The target was a bacterial nucleotidyl transferase domain-containing protein.

Target sequence: MIKLLVLAGGFGTRLRSVVSDVPKALAPVNGVPFLRFQIENWVNQGLTSFVFLLHHQAQLVIDFLKSEKQDLFRNCEVNWIVESSPMGTGGAIANAVSVMNISGNFMVTNADTWLGTGIQALAQAESPAMAVVGVEDVRRYGGVLFDSGHVVSRFVEKSGLAQPGWINAGLYHLDVTLFRAWNQEPFSLETKSLFAWGANGILKAEPIETDFIDIGIPDDYFRFCRWMESQRASIL

Starting nanobody, numbered sequentially along the chain: QVQLQESGGGLVQAGGSLRLSCVASGRYANTNNIVWFRQAPGKERKFVAAIFFGDTNYAESVKGRFTISRDNAKNTVHLQMNSLKPEDTAVYYCHSQGVNPKFDYWGKGTQVTVSS

Co-folded model of the target and the binder:
């Protein structure tokens, strides 16, 4: 089974408008940590092997992961790596490939972005591949342009025009050969690797028609909470 | 395109059982959140049962007789209906509600008829 590497070590800026004193991935959704819904969604899509890449408030995440050992993770292999200093998203992945002796292909996801489905579809795309979702306004995220062969051609600046388009959904299908030249230095997957792969014509975009939520955005967090509440309302 | 398709309806005598299935198909289908509704002739569509991630809920009128379950391998949600009554006669619909309404999906329905 393909491994999912979960990027949960991002520098801990506060989510002050809604939650304080927890990592964003543990933000409560009507009293339930957001990450619980993430894991259940990943497990429901058939994933059974996880590596959590941690840094900021790692112990809080570890405590949560342990608490799910007999429930969500009852049939899963769960590991984590705690970094003593920030390595960037790319550095965290490269380090995990080395430390965990990962071979072949693997998946990577942000911990704080909800993507309603897409694991199996993206796993079928040729590495390196990135999930993209359609939004009404690309300005918050920056747009992704790709050709009819699904090859990424360009990334559009976040301060561009307010228009519908495709954005990076924070879910990737990668392989270990992409990290063989790593020099042990911190780097960003997003601002270094994705740009380089796009420029070299090897990055694939996988359009996924599903919900996308970034809980780092307060309006998105509230939309997700209301969605959970609306499920209870439709029962009545 | 995601599509929900119900099956397993039919005619059954009171006291009998039926098993409905809701299959989610399409490249981006999922069954995380499935709700069964039913609609009797001339009446409003009413809630029957729901599975929302790991949680299940039932309308009071079916509690103890109906069981909802998910088969992730087949992208299918089942509604096991036992001890059927004539009052259970309706078209049964499965429904999936997304965060964005553009990802709300309805099945076309399957008829259940319970004869006395």
């Amino acid at each position: 089974m393909i491994k999912l590497l979960v990027l949960a070590g991002g520098f801990g800026t506060r989510l002050r408008s809604v939650v304080s004193d927890v990592p964003k991935a543990l933000a409560p959704v009507n009293g339930v940590p957001f990450l619980r819904f993430q894991i259940e969604n990943w497990v429901n899509q058939g994933l059974t092997s996880f590596v959590f890449l941690l840094h900021h408030q790692a112990q809080l995440v570890i405590d949560f992961l342990k608490s799910e050992k007999q429930d969500l993770f009852r049939n899963c292999e769960v590991n984590w790596i705690v970094e003593s200093s920030p390595m960037g998203t790319g550095g965290a992945i490269a380090n995990a490939v080395s430390v965990m002796n990962i071979s072949g292909n693997f998946m990577v996801t942000n911990a704080d972005t909800w993507l309603g489905t897409g694991i199996q579809a993206l796993a079928q795309a040729e590495s390196p591949a990135m999930a993209v979702v359609g939004v009404e306004d690309v300005r918050r995220y920056g747009g992704v342009l790709f050709d009819s062969g699904h090859v990424v051609s360009r990334f559009v600046e976040k301060s561009g025009l307010a228009q519908p388009g495709w954005i990076n959904a924070g879910l990737y299908h990668l392989d270990v050969t992409l990290f063989r030249a790593w020099n042990q230095e911190p780097f960003s997957l997003e601002t270094k690797s994705l740009f380089a792969w796009g420029a070299n014509g090897i990055l694939k975009a996988e359009p996924i028609e599903t919900d996308f939520i970034d809980i780092g955005i307060p309006d998105d967090y509230f939309r997700f909470c209301r969605w959970m509440e609306s499920q209870r309302a439709s029962i009545l | 395109q995601v599509q929900l398709q119900e099956s397993g309806g039919g005619l059954v005598q009171a006291g009998g059982s039926l098993r409905l299935s809701c299959v989610a198909s399409g490249r981006y289908a999922n069954t995380n959140n499935i709700v069964w509704f039913r609609q009797a002739p001339g009446k409003e569509r009413k809630f029957v049962a729901a599975i929302f991630f790991g949680d299940t809920n039932y309308a009071e009128s079916v509690k103890g007789r109906f069981t909802i379950s998910r088969d992730n391998a087949k992208n299918t949600v089942h509604l096991q209906m036992n001890s059927l009554k004539p009052e259970d006669t309706a078209v049964y619909y499965c429904h999936s509600q997304g965060v964005n309404p553009k990802f709300d999906y309805w099945g076309k329905g399957t008829q259940v008829t319970v004869s006395s």

Every structure and binding effect described here was predicted by computation, not measured.

## Step 1: Asn100Tyr

Asn100Tyr, in the binder's CDR3, was strongly disfavored by the calculation. Asn100 had used its backbone to hydrogen-bond to target Asp211, and with tyrosine there the nanobody could no longer be placed reliably on the target. The large ring may have kept the loop from making that close approach, but there was no trustworthy structure to check. The starting sequence remained the working design.

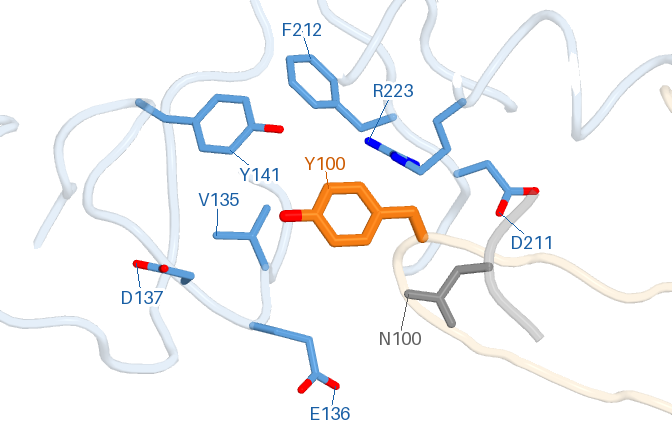
Asn100Tyr, with the old side chain in gray, the new one in orange and target residues, including Tyr141, Asp211 and Arg223, in blue. The close-ups each come from a single predicted structure, whose polar contacts are dashed; the text goes by what most predictions agree on, which may be fewer bonds.

## Step 2: Asn33Asp

The CDR1 change Asn33Asp was predicted to destabilize the complex and was dropped. Asn33 had rested against target Trp227, whereas aspartate only grazed that residue and target Gln231. The two side chains are nearly the same shape, so the likely cost was a negative charge partly shielded from water beside an aromatic ring. A new salt bridge between binder Asp55 and target Arg232 did not compensate.

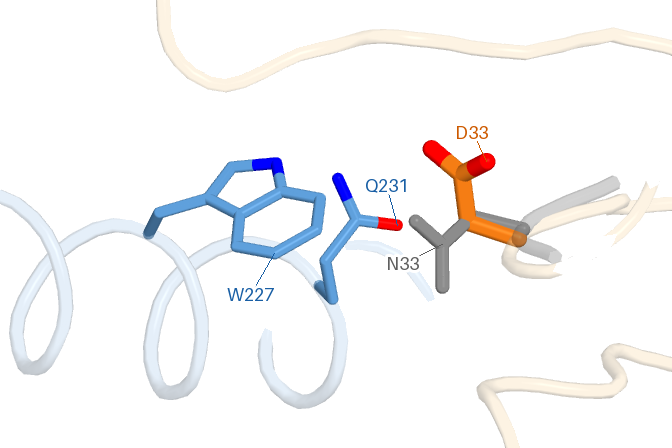
Asn33Asp beside target Trp227 and Gln231.

## Step 3: Gln97Asn

Shortening a CDR3 side chain with Gln97Asn made little difference to the score, and the change was not kept. Gln97 had only brushed target Trp227, Ser230, Gln231 and Ser234, while asparagine formed a hydrogen bond to Gln231. Such a bond often just replaces one with water, which may be why it brought no gain.

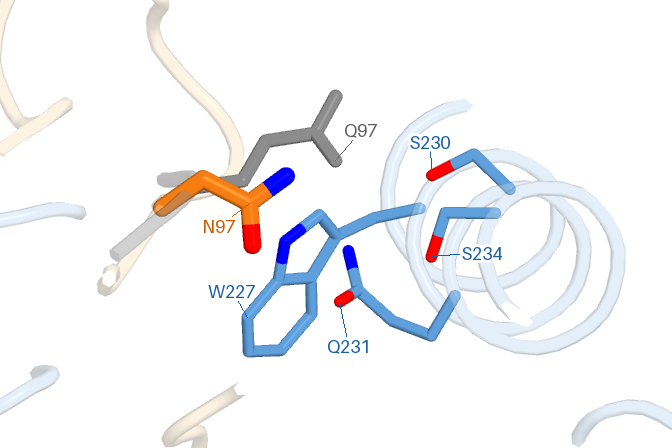
Gln97Asn with target Trp227, Ser230, Gln231 and Ser234.

## Step 4: Asn33Ser

Asn33Ser was neither favored nor disfavored, so asparagine stayed. Serine exchanged the packing against target Trp227 for a hydrogen bond to target Gln231, and the salt bridge from binder Asp55 to target Arg232 appeared again. Serine and aspartate had both given up the tryptophan packing, yet only aspartate was penalized. That suggested its charge, or its lack of a replacement bond, had been the problem.

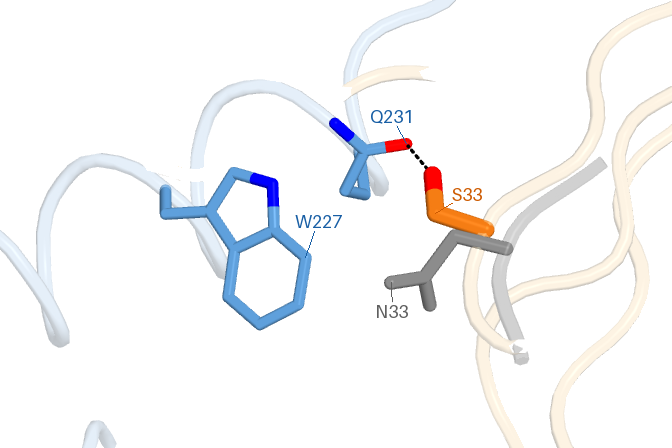
Asn33Ser next to target Trp227 and Gln231.

## Step 5: Asn32Leu

With Asn32Leu in CDR1, the design was far inferior by the score and was discarded. Asn32 had hydrogen-bonded to Asn41 and Asn44 on a target helix, and the leucine variant yielded no dependable binding arrangement. Leucine is similar in size, but its side chain can neither donate nor accept a hydrogen bond, so this spot probably depended on polar pairing between amides.

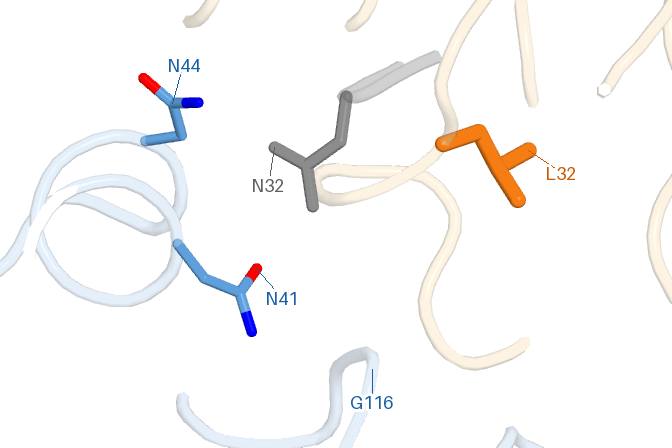
Asn32Leu, laid onto the earlier design's pose, with target Asn41, Asn44 and Gly116.

## Step 6: Gly54Ser

Gly54Ser, in CDR2, was predicted to stabilize the complex and entered the working design. Glycine had offered only a backbone hydrogen bond to target Glu40. Serine kept it and also bonded to Glu40 through its hydroxyl, a good donor for a carboxylate. The gain could have come from this extra contact, from a less flexible loop once glycine was gone, or from both. It came even though binder Phe53 lost its packing against target Trp227.

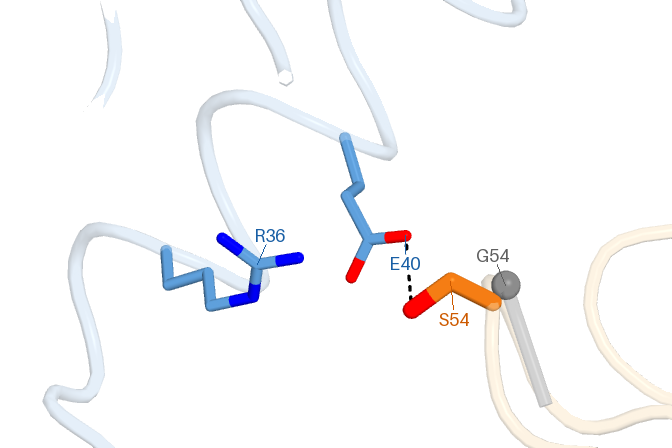
Gly54Ser alongside target Arg36 and Glu40.

## Step 7: Gln97Leu

On the Ser54 background, Gln97Leu scored about level with the working design and was set aside. Gln97 by now had a backbone hydrogen bond to target Trp227 and a side-chain bond to target Gln231, and leucine retained only the former. Elsewhere, binder Phe53 regained its contact with Trp227, while binder Asn32 swapped its bond to target Asn44 for one to the backbone of target Gly116. The amide at position 97 appeared dispensable.

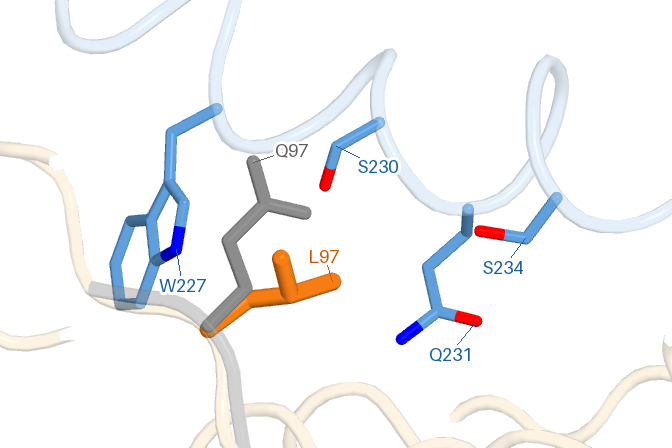
Gln97Leu among target Trp227, Ser230, Gln231 and Ser234.

## Step 8: Ala29Asn

The calculation was indifferent to Ala29Asn in CDR1, and alanine was retained. Ala29 had scarcely reached target Thr117, whereas Asn29 bonded to it through the binder's backbone. Neighboring Tyr28 gained packing against target Ala121 and Pro207 and a hydrogen bond to target Glu206. However, binder Phe53 lost its contact with target Asn41, and binder Gln97 its bond to target Gln231, so gains and losses may have cancelled.

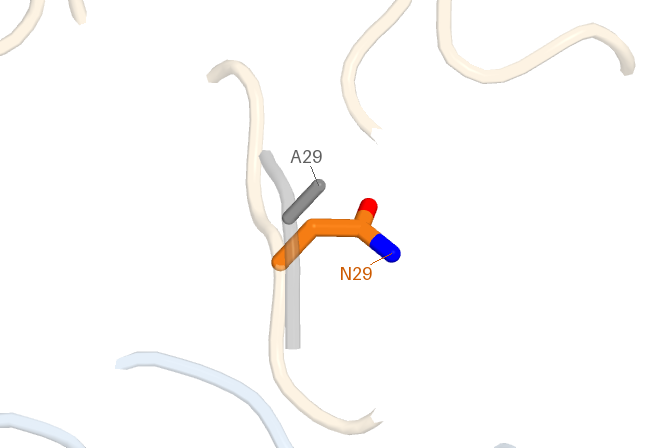
Ala29Asn, with no target residue near enough to be drawn.

## Step 9: Ser54Arg

Ser54Arg was predicted to leave stability about the same, so serine stayed. Arginine preserved the backbone bond to target Glu40 and replaced the hydroxyl's bond with packing against target Arg36, Glu40 and Leu72. It also formed a salt bridge with target Asp71, and binder Phe53 again met target Trp227, but repulsion from the positive Arg36 may have offset some of this. Two very different side chains, both engaging Glu40, thus served about equally well.

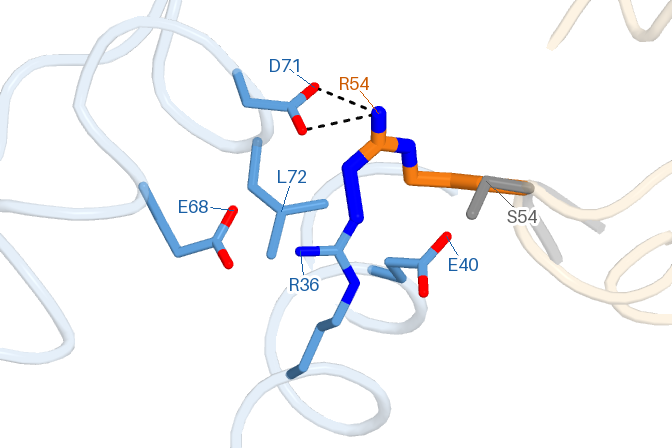
Ser54Arg with target Arg36, Glu40, Asp71 and Leu72.

## Step 10: Phe52Lys

Phe52Lys, in CDR2, was favored by the calculation and joined Ser54 in the working design. Phenylalanine had lain against target Trp227, Met228 and Gln231. Lysine still packed against Met228 and added hydrogen bonds to the backbone of target Trp227, Met228 and Ser230. These residues lie where a helix ends and leaves carbonyl oxygens exposed, so the ammonium group plausibly acted as a helix cap.

The surroundings shifted too. Binder Phe53 gained packing against target Trp227 and Met228, and binder Gln97 bonded to the backbone of target Arg232. Binder Asn32, Asn33 and Phe47 lost contacts with target Asn44, Gln231 and Ile235, respectively.

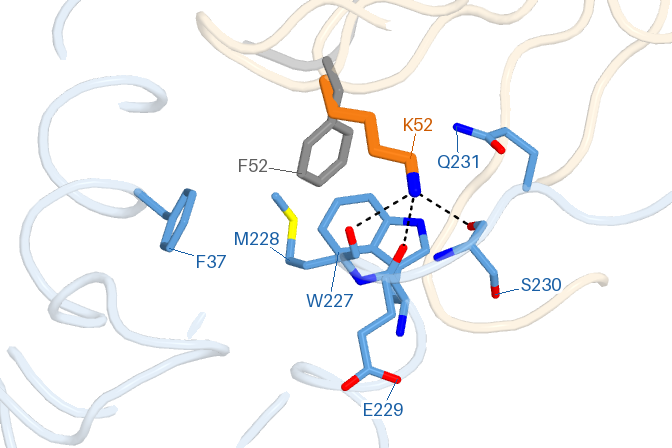
Phe52Lys with target Trp227, Met228, Ser230 and Gln231.

## Step 11: Asn30Val

The CDR1 change Asn30Val came out neither superior nor inferior by the score and was not adopted. Valine turned a glancing contact with target Thr117 into proper packing. Binder Asn32 recovered its bond to target Asn44, and the binder's framework Phe37 met target Ser234. These added contacts did not explain why the outcome was flat.

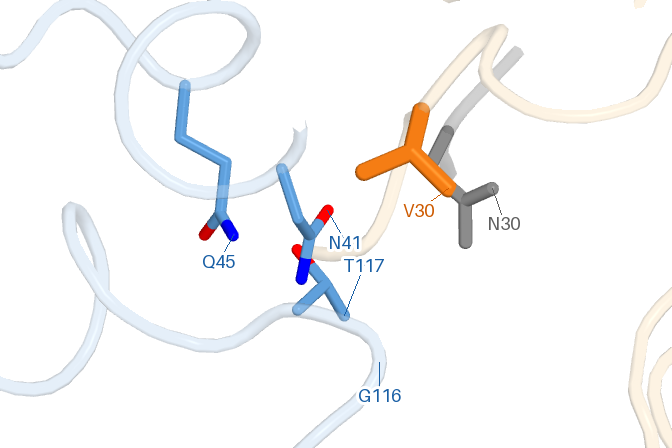
Asn30Val near target Asn41, Gln45, Gly116 and Thr117.

## Step 12: Pro101Gln

No real change in stability was predicted for Pro101Gln in CDR3, and the working design kept proline. Both residues leaned against target Arg232, and no other contacts changed. The loop apparently did not need proline's rigid ring to hold this contact, and glutamine's amide found no hydrogen-bond partner on the target.

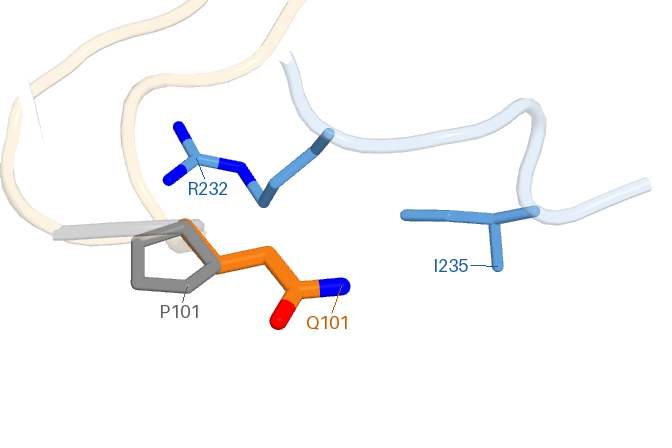
Pro101Gln beside target Arg232 and Ile235.

## Step 13: Phe103Ile

Phe103Ile, also in CDR3, was inferior by the score and was rejected. The phenyl ring had spanned target loop residues Glu209, Thr210 and Asp211, while isoleucine no longer reached Glu209. Binder Lys52 also lost its bond to the backbone of target Met228, and binder Gln97 lost its hold on target Arg232, although binder Val99 gained packing against target Arg223. A broad, flat ring probably covered this loop better than a branched chain and may have helped seat the rest of the interface.

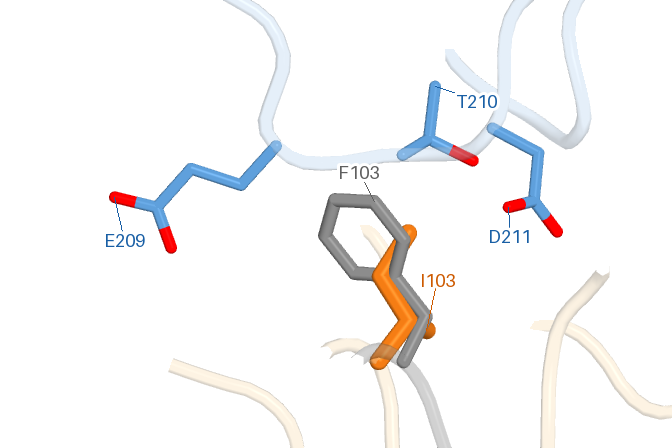
Phe103Ile with target Glu209, Thr210 and Asp211.

## Step 14: Ala29Gln

Ala29Gln left the score essentially where it was and was not carried forward. Like asparagine earlier, glutamine replaced alanine's faint contact with a backbone hydrogen bond to target Thr117. Binder Asn32 regained its bond to target Asn44, while binder Val99 lost its packing against target Ile213. Neither amide side chain at position 29 made a hydrogen bond of its own to the target, which may be why neither helped.

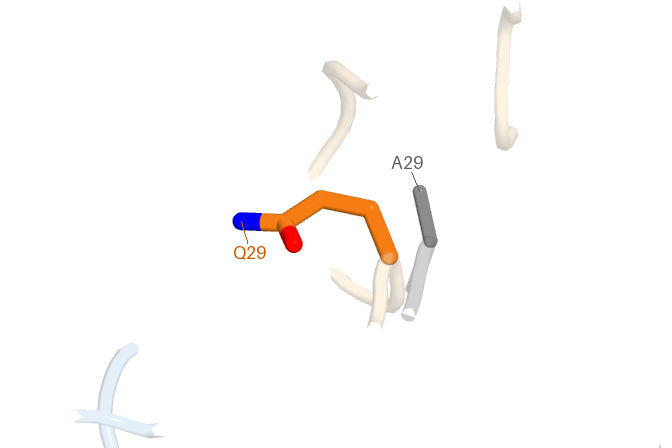
Ala29Gln, with no target residue within drawing range.

## The final design and what the predictions favored

The best design overall was the starting nanobody with Phe52Lys/Gly54Ser, both in CDR2, and it was superior to the start by the score.

Final sequence: QVQLQESGGGLVQAGGSLRLSCVASGRYANTNNIVWFRQAPGKERKFVAAIKFSDTNYAESVKGRFTISRDNAKNTVHLQMNSLKPEDTAVYYCHSQGVNPKFDYWGKGTQVTVSS

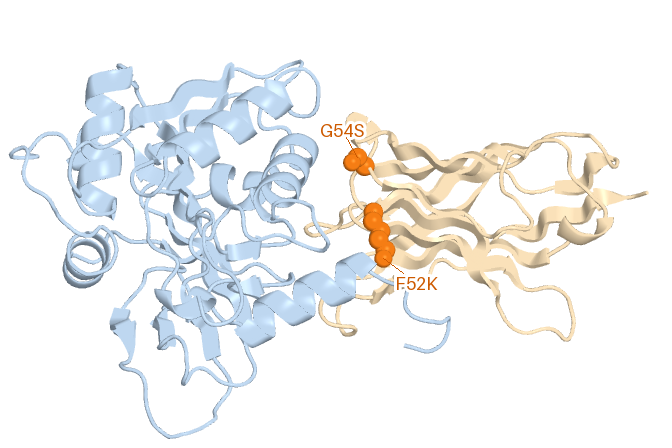
The whole final complex, with the target in pale blue, the binder in pale orange and the Phe52Lys/Gly54Ser side chains as orange spheres.

The final interface was modelled with confidence. Binder Phe53 packed among target Phe37, Glu40, Trp114, Trp227 and Met228, and the backbones of binder Val99 and Asn100 bonded to target Asp211. Binder Tyr28 covered target Thr117, Ile208 and Glu209, while binder Arg27 and Asp104 formed salt bridges with target Glu206 and Arg232. Of these binder residues only Asn100 was varied, so the importance of the others was inferred from the structure alone.

In the binder's CDR2, the predictions favored lysine at position 52, donating hydrogen bonds to the target backbone around Met228, and a side chain at 54 that engaged target Glu40, with serine sufficient and arginine comparable. They also favored keeping a polar amide at 32 facing target Asn41, an uncharged polar residue at 33 beside target Trp227, asparagine at 100 and an aromatic ring at 103.

The changes to avoid, by the calculation, were above all a hydrophobic leucine at 32 and a bulky tyrosine at 100, followed by a negative aspartate at 33 and a smaller, branched isoleucine at 103. Binder positions 29, 30, 97 and 101 tolerated the replacements tried, but extra contacts there brought no predicted gain in binding.